# Nanobody edits against an archaeal PIN domain protein

The target was a PIN domain-containing protein from Archaea.

Target sequence: MKLIVDANILFAGLIKEGSTAELLISDKLQLFAPEFLFAEFTKYKDVILRKTHRNEEEFNNFLETLKEQISVVPKKEITPFMDEADKISPDPKDTIYLALAIALKSNIWSNDGKLKQGQDKITIYSTVELIKKTNIIKTNL

Starting nanobody, numbered sequentially rather than by an antibody scheme: QLQLVESGGGLVQAGGSMRLSCAASRNEGIYSMGWHRQAPGKQRELVAKILEDFTFYADSVKGRFTISRDNTKNTVYLQMNSLKVEDTAVYYCAAYLIFDDYEYWGQGTQVTVSS

Predicted starting complex, target first:
């Protein structure tokens, strides 16, 4: 299944081990993100460390794992779809993710209710919906 | 915690030019910046926005207004050319941060275009 991930999904995976982190590293999902997102993670590192309660080594290790699992899409591949995405985007922050979803004919993984309710051209899966749909999460008994 | 400070507004003759500036108090994580305007008795409307380095304009200002961003100063500019009386409004700077879902607004600057 092809999925675009937003910034908050990556942030949720950093908070602690759990369902989001397990889905992010699953080889059953084909994950994509715009190239600027990882640059912003690096630039915003100190704020992220405070919010996630991870040390720098944990952050760097998780980020390297994500770079291996997530296909980073260059700006030039997204640019032709930005105008179309802007017309349907509920918020300015959603436009680039919608543009990438249009470009790749992909769904979006996001817990943003406004993005889900504010347009109907791109399917938005919440984390809960993905767990139900994919059966990826293994029960630890 | 993000503060936005607009400057550059004032009185201008129709057909004239004006440049608005909006300085942000921080540079980390600014995903989107833009300009909105509100004329008396009307709803606030988007004028122009910049997402990363993608620019978008309202149809009413295309070809006349240019938005640009100076990342070294955390400042966004709105160059307004060929001004019309209907461009008279309070212009507000707005910003989004990539990891915060807060929408930040400036106090606004008055632009008045006289005939």
């Amino acid at each position: 299944m092809k999925l675009i991930v937003d910034a908050n999904i990556l942030f949720a995976g950093l908070i602690k081990e759990g369902s989001t982190a397990e889905l992010l590293i699953s080889d059953k999902l084909q994950l994509f993100a715009p190239e600027f997102l990882f640059a912003e993670f690096t630039k915003y590192k100190d704020v992220i460390l405070r919010k996630t309660h991870r040390n720098e080594e944990e952050f760097n290790n998780f980020l390297e794992t994500l770079k291996e699992q997530i296909s980073v899409v260059p700006k030039k591949e997204i640019t032709p779809f930005m105008d179309e995405a802007d017309k349907i985007s509920p918020d300015p922050k959603d436009t680039i993710y919608l543009a990438l979803a249009i470009a790749l004919k992909s769904n979006i993984w996001s817990n943003d209710g406004k993005l889900k309710q504010g347009q109907d051209k791109i399917t938005i899966y919440s984390t809960v919906e993905l767990i139900k749909k994919t059966n990826i999460i293994k029960t630890n008994l | 915690q993000l503060q936005l400070v607009e400057s550059g507004g004032g009185l201008v003759q129709a057909g004239g030019s004006m440049r608005l500036s909006c300085a942000a108090s921080r540079n980390e994580g600014i995903y989107s910046m833009g300009w909105h305007r509100q004329a008396p008795g009307k709803q606030r409307e988007l004028v122009a926005k910049i997402l990363e380095d993608f620019t978008f304009y309202a149809d009413s200002v295309k070809g006349r207004f240019t938005i640009s961003r100076d990342n070294t100063k955390n400042t966004v500019y709105l160059q307004m050319n060929s001004l019309k009386v209907e461009d008279t409004a309070v212009y507000y700077c707005a910003a989004y941060l990539i990891f915060d879902d807060y929408e930040y607004w400036g106090q606004g600057t008055q632009v008045t275009v006289s005939s």

All structures and effects on binding were computed, and none was tested experimentally.

## Y31Q+Y96F

Modelled with the target, the Y31Q+Y96F variant appeared to bind more strongly than the starting design and became the reference. In CDR1, Q31 kept the tyrosine's contacts with target F36 and K93, including the backbone hydrogen bond to K93. In CDR3, F96 stayed against target P92 and K93 and, lacking a hydroxyl, traded a hydrogen bond to D91 for packing. Binder D101 also gained contacts with target N8, K93 and D112. Neither edit could be credited alone.

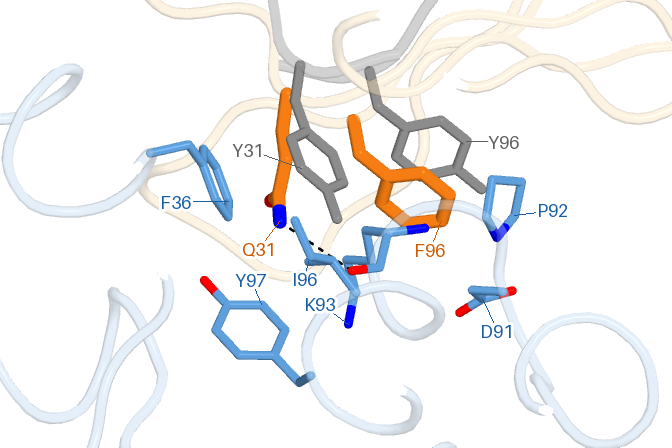
Y31Q+Y96F near target F36, D91, P92 and K93, with old side chains gray, new ones orange and target residues blue. The close-ups each come from a single predicted structure, whose polar contacts are dashed; the text goes by what most predictions agree on, which may be fewer bonds.

## E52K+F56L

Following E52K+F56L, predicted affinity fell far below that of the reference. In CDR2, E52 had touched target F36 near the like-charged E40, while F56 had covered target M82, D86 and T95. The variant could not be placed reliably. Losing the ring's broad surface may have outweighed any relief of repulsion, although the lysine could also have been at fault.

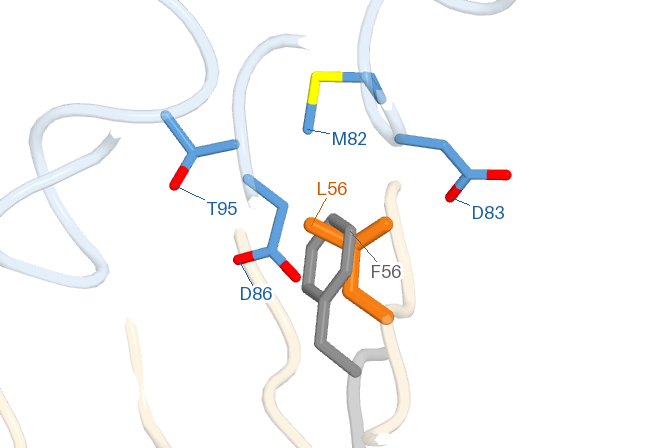
F56L beside target M82, D83, D86 and T95.

## F96E+F99T

Grafting F96E+F99T onto the reference loosened its predicted grip. Both edits removed CDR3 rings: F96 had rested on target D91, P92 and K93, and F99 on target F11 and I48. No dependable bound structure emerged, but polar side chains were plausibly poor substitutes for that packing.

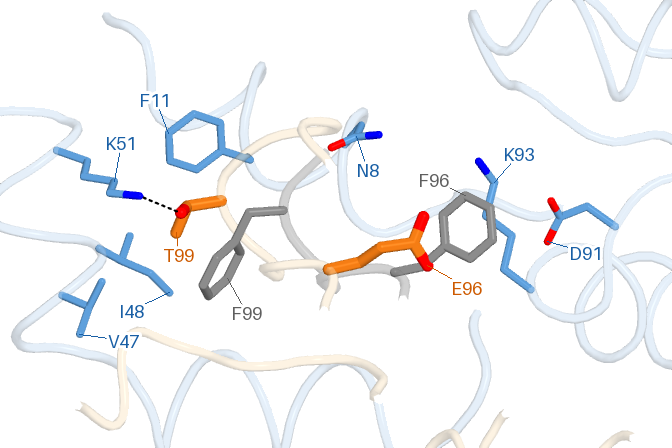
F96E+F99T with target F11, I48, D91 and K93.

## F99M+D101Y

The computed consequence of F99M+D101Y was greatly weakened binding. Methionine replaced the ring facing target F11 and I48 with a flexible chain. Tyrosine added bulk where binder D101 had formed a hydrogen bond to target N8 and a salt bridge to K93. The new contacts were too uncertain to show which edit mattered more.

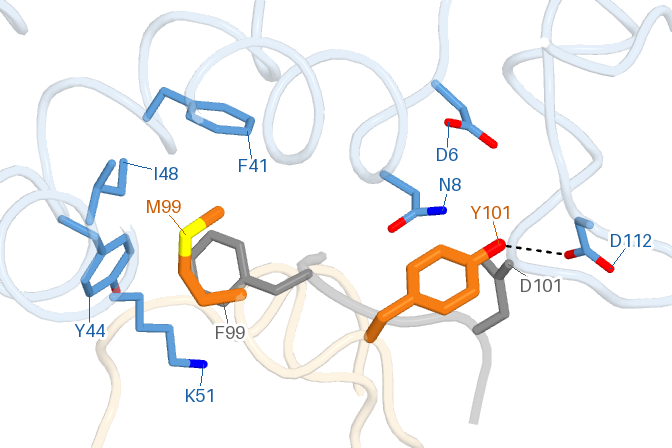
F99M+D101Y among target N8, F41, Y44, I48 and D112.

## E103Y

The E103Y variant was modelled as a weaker binder than the reference. Locally this CDR3 edit looked helpful, replacing a like charge near target D91 with hydrogen bonds to D91 and the K93 backbone. Binder E28 and F99 also reached target Y44. However, binder F96 lost its packing against target D91 and P92, as did binder D101 against K93, so the tyrosine may have displaced its neighbours.

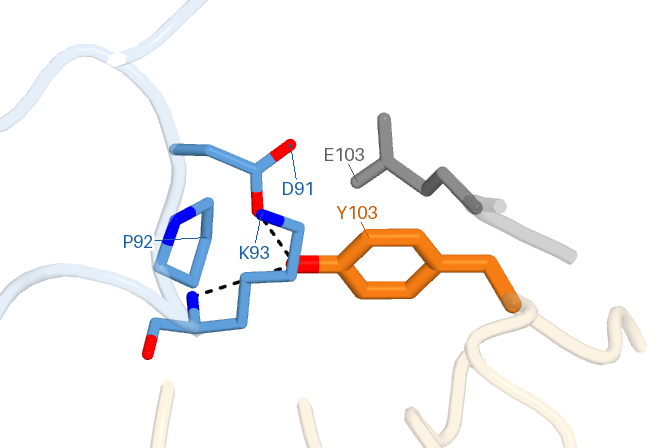
E103Y beside target D91, P92 and K93.

## D100L

Predicted affinity decreased sharply after D100L. This CDR3 aspartate had only grazed target N8, and the variant had no trustworthy placement, so the contacts did not explain the loss. Leucine may have been ill suited to the polar surroundings.

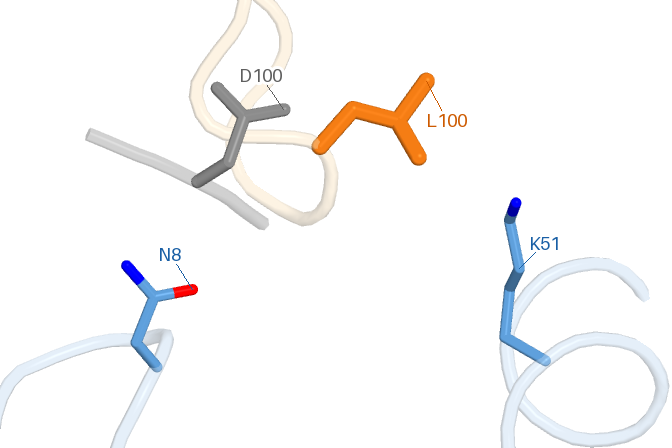
D100L with target N8 and K51.

## F96K+D101K

Adding F96K+D101K to the reference greatly loosened its modelled hold. Binder F96 and D101 had both contacted target K93, so the edits put two positive charges near an existing one. Repulsion and lost ring packing were reasonable suspects, though no reliable complex was available to confirm either.

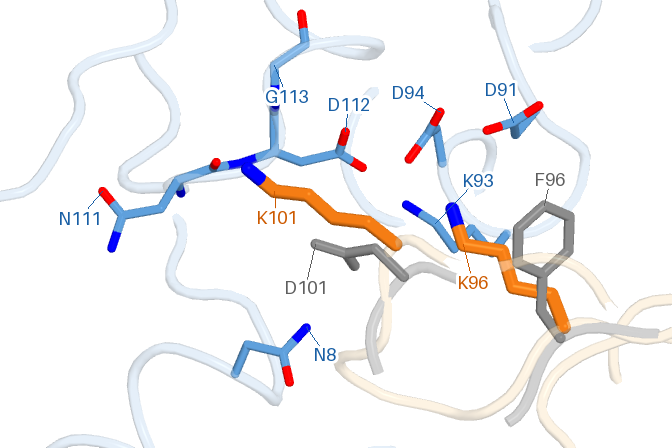
F96K+D101K laid onto the reference pose, near target N8, D91, K93 and D112.

## F99S

F99S resulted in much weaker predicted binding, with no convincing bound arrangement. Serine is small and polar, and probably could not cover the hydrophobic patch at target F11 and I48. This single edit isolated the importance of binder F99, which the earlier pairs had only suggested.

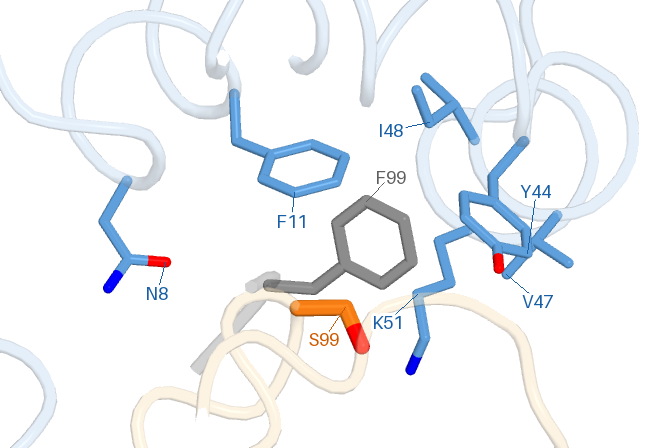
F99S laid onto the reference pose, near target F11, Y44, V47 and I48.

## F54W

In the modelled complex, the F54W variant seemed a stronger binder, and it became the reference. The larger CDR2 ring kept contact with target K75, T79 and M82, reached target I78 and I96, and formed a hydrogen bond to T79. Tryptophan's wider surface and ring NH probably suited this partly polar helical site. Binder E52 also gained a salt bridge to target K75, while binder D101 stopped packing against target D112.

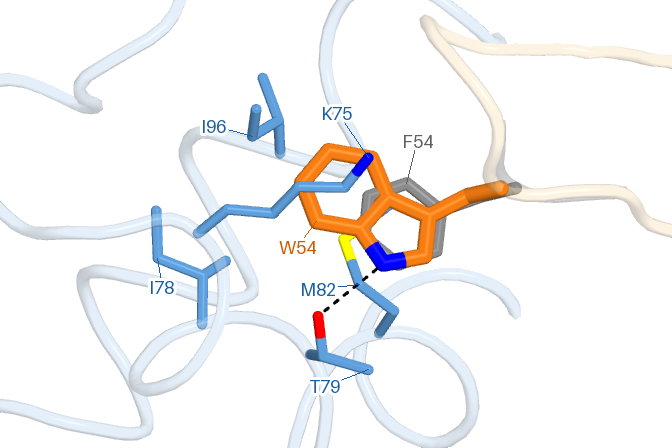
F54W among target K75, I78, T79, M82 and I96.

## S32V+L51Q

Computed affinity increased with S32V+L51Q, and both edits were carried forward. In CDR1, V32 settled against target P92 and K93, which serine had only brushed. In CDR2, Q51 lay against target I96, where leucine had made marginal contact. Closer packing at either position may have outweighed the loss of binder Q31's hydrogen bond to the K93 backbone and binder E52's contact with target F36.

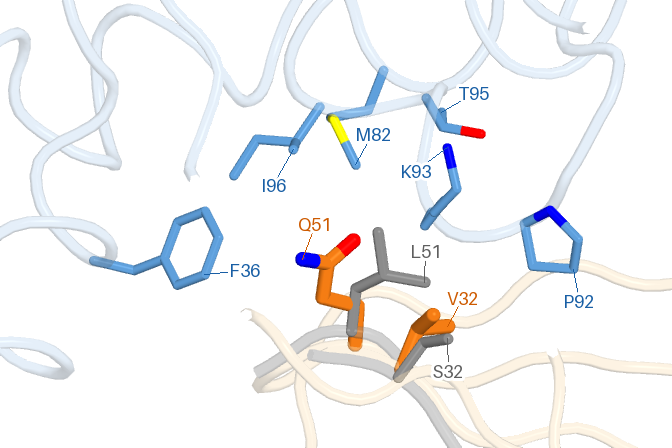
S32V+L51Q with target P92, K93, T95 and I96.

## E52R+W54T

Introducing E52R+W54T severely weakened the reference's predicted grip. Arginine reversed a charge that had paired with target K75, and threonine removed the ring spanning target K75, I78, T79, M82 and I96. Either could have undermined CDR2, and the variant's position on the target remained unresolved.

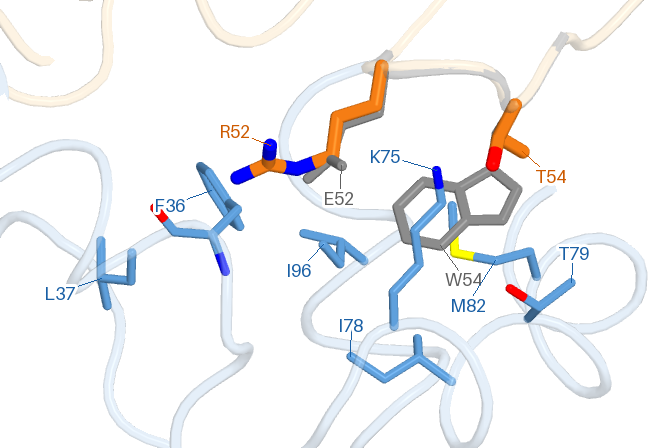
E52R+W54T laid onto the reference pose, near target F36, K75, T79 and M82.

## D53Y

The expected consequence of D53Y was weakened binding. This CDR2 position exchanged its salt bridge with target K75 for packing against that lysine and a hydrogen bond to target T79. Binder E52 regained target F36 but sat near the like-charged E40. The charge pair was apparently worth more than the new contacts.

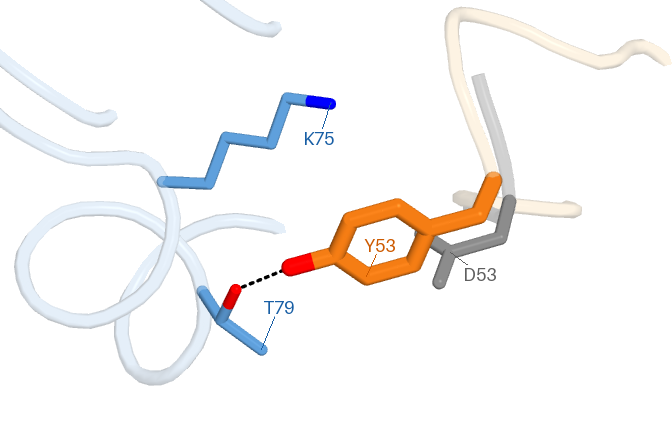
D53Y beside target K75 and T79.

## E28G+V32T

The E28G+V32T variant appeared in the model to bind less well than the reference. Binder E28 had leaned on target Y44, which glycine scarcely reached. Binder T32, similar to valine in shape but more polar, kept target P92 and lost K93. Both edits thinned CDR1 packing, so either might have been responsible.

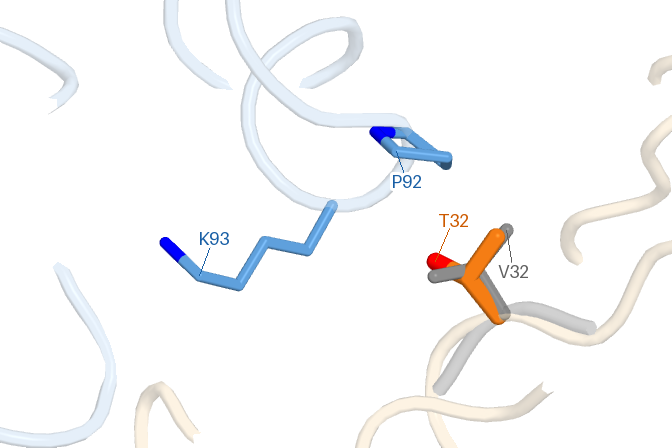
V32T against target P92 and K93.

## D53E+F96I

Relative to the reference, predicted affinity declined after D53E+F96I. Binder E53 preserved the salt bridge to target K75. The new isoleucine kept target P92 and K93 but lost D91, and binder Q31 came away from target F36. Altered packing was a possible cause, though a cost from the longer acid could not be excluded.

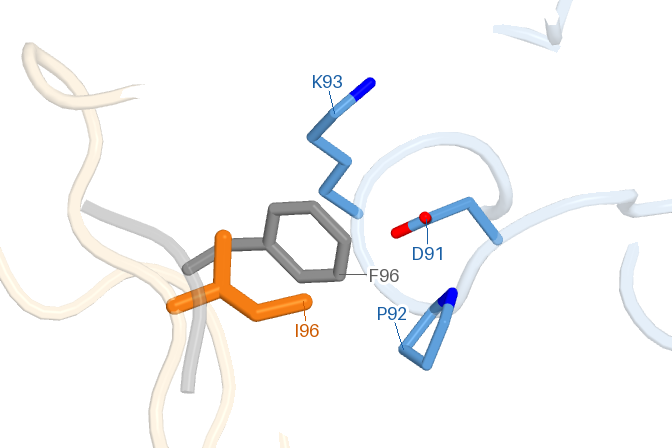
F96I with target D91, P92 and K93.

## D101G

Grafting D101G onto the reference improved its predicted grip, and the edit was kept. Glycine gave up a hydrogen bond to target N8 and a salt bridge to K93, but removed a negative charge near target D112. Binder Q31 recovered its hydrogen bond to the K93 backbone and binder F99 reached target E40, while binder F96 lost target D91 and P92. Reduced repulsion or a freer backbone may have let CDR3 settle better. In hindsight, the earlier tyrosine and lysine variants here probably suffered from bulk, charge or their partner edits more than from losing aspartate.

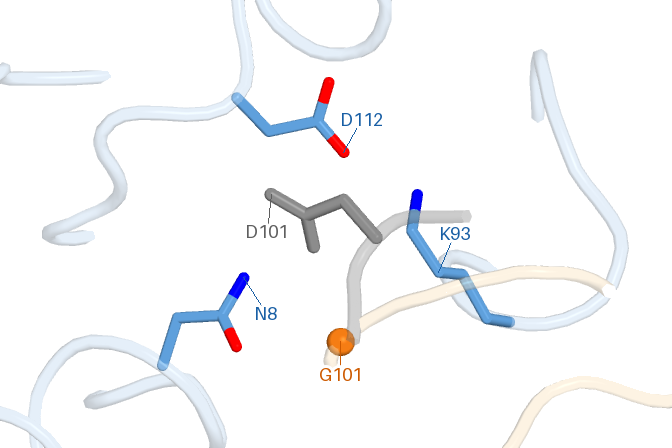
D101G near target N8, K93 and D112.

## Y31Q+S32V+L51Q+F54W+Y96F+D101G

The best design combined these six edits. It was predicted to bind far better than the starting nanobody, and its interface was modelled with confidence.

Final sequence: QLQLVESGGGLVQAGGSMRLSCAASRNEGIQVMGWHRQAPGKQRELVAKIQEDWTFYADSVKGRFTISRDNTKNTVYLQMNSLKVEDTAVYYCAAFLIFDGYEYWGQGTQVTVSS

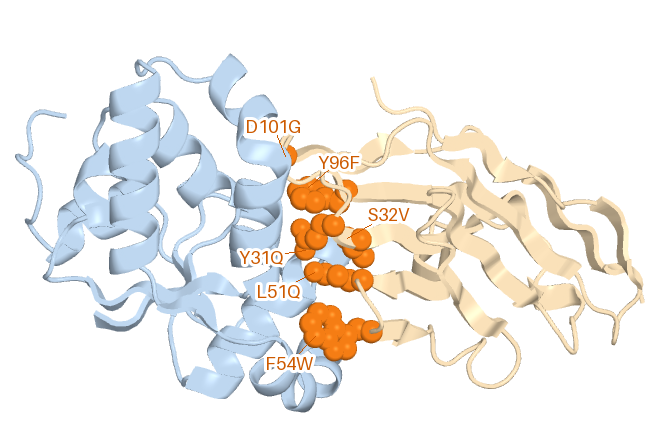
The final complex, with the target pale blue, the binder pale orange and side chains that differ from the start as orange spheres.

## What the predictions favored

The predictions favored large aromatic side chains at two sites. Binder F99 covered target F11, E40, F41, Y44 and I48, and binder W54 covered target K75, T79, M82 and I96. Every variant that replaced binder F56, F96 or F99 with a nonaromatic residue fared worse, although only F99 was replaced alone.

Acids were preferred facing target K75 and K51. Binder E52 and D53 paired with K75, and binder D100 paired with K51 in the final model, a possible reason for its sensitivity. Binder K49, never edited, supplied a salt bridge to target D86.

Around target P92 and K93, the preferred binder combination was Q31, V32 and F96, each introduced in a paired edit, together with a small, uncharged G101. The models argued against shrinking the aromatic anchors, adding positive charge near target K75 or K93, and replacing binder D53, D100 or E103 with bulky uncharged residues, even where these offered new hydrogen bonds.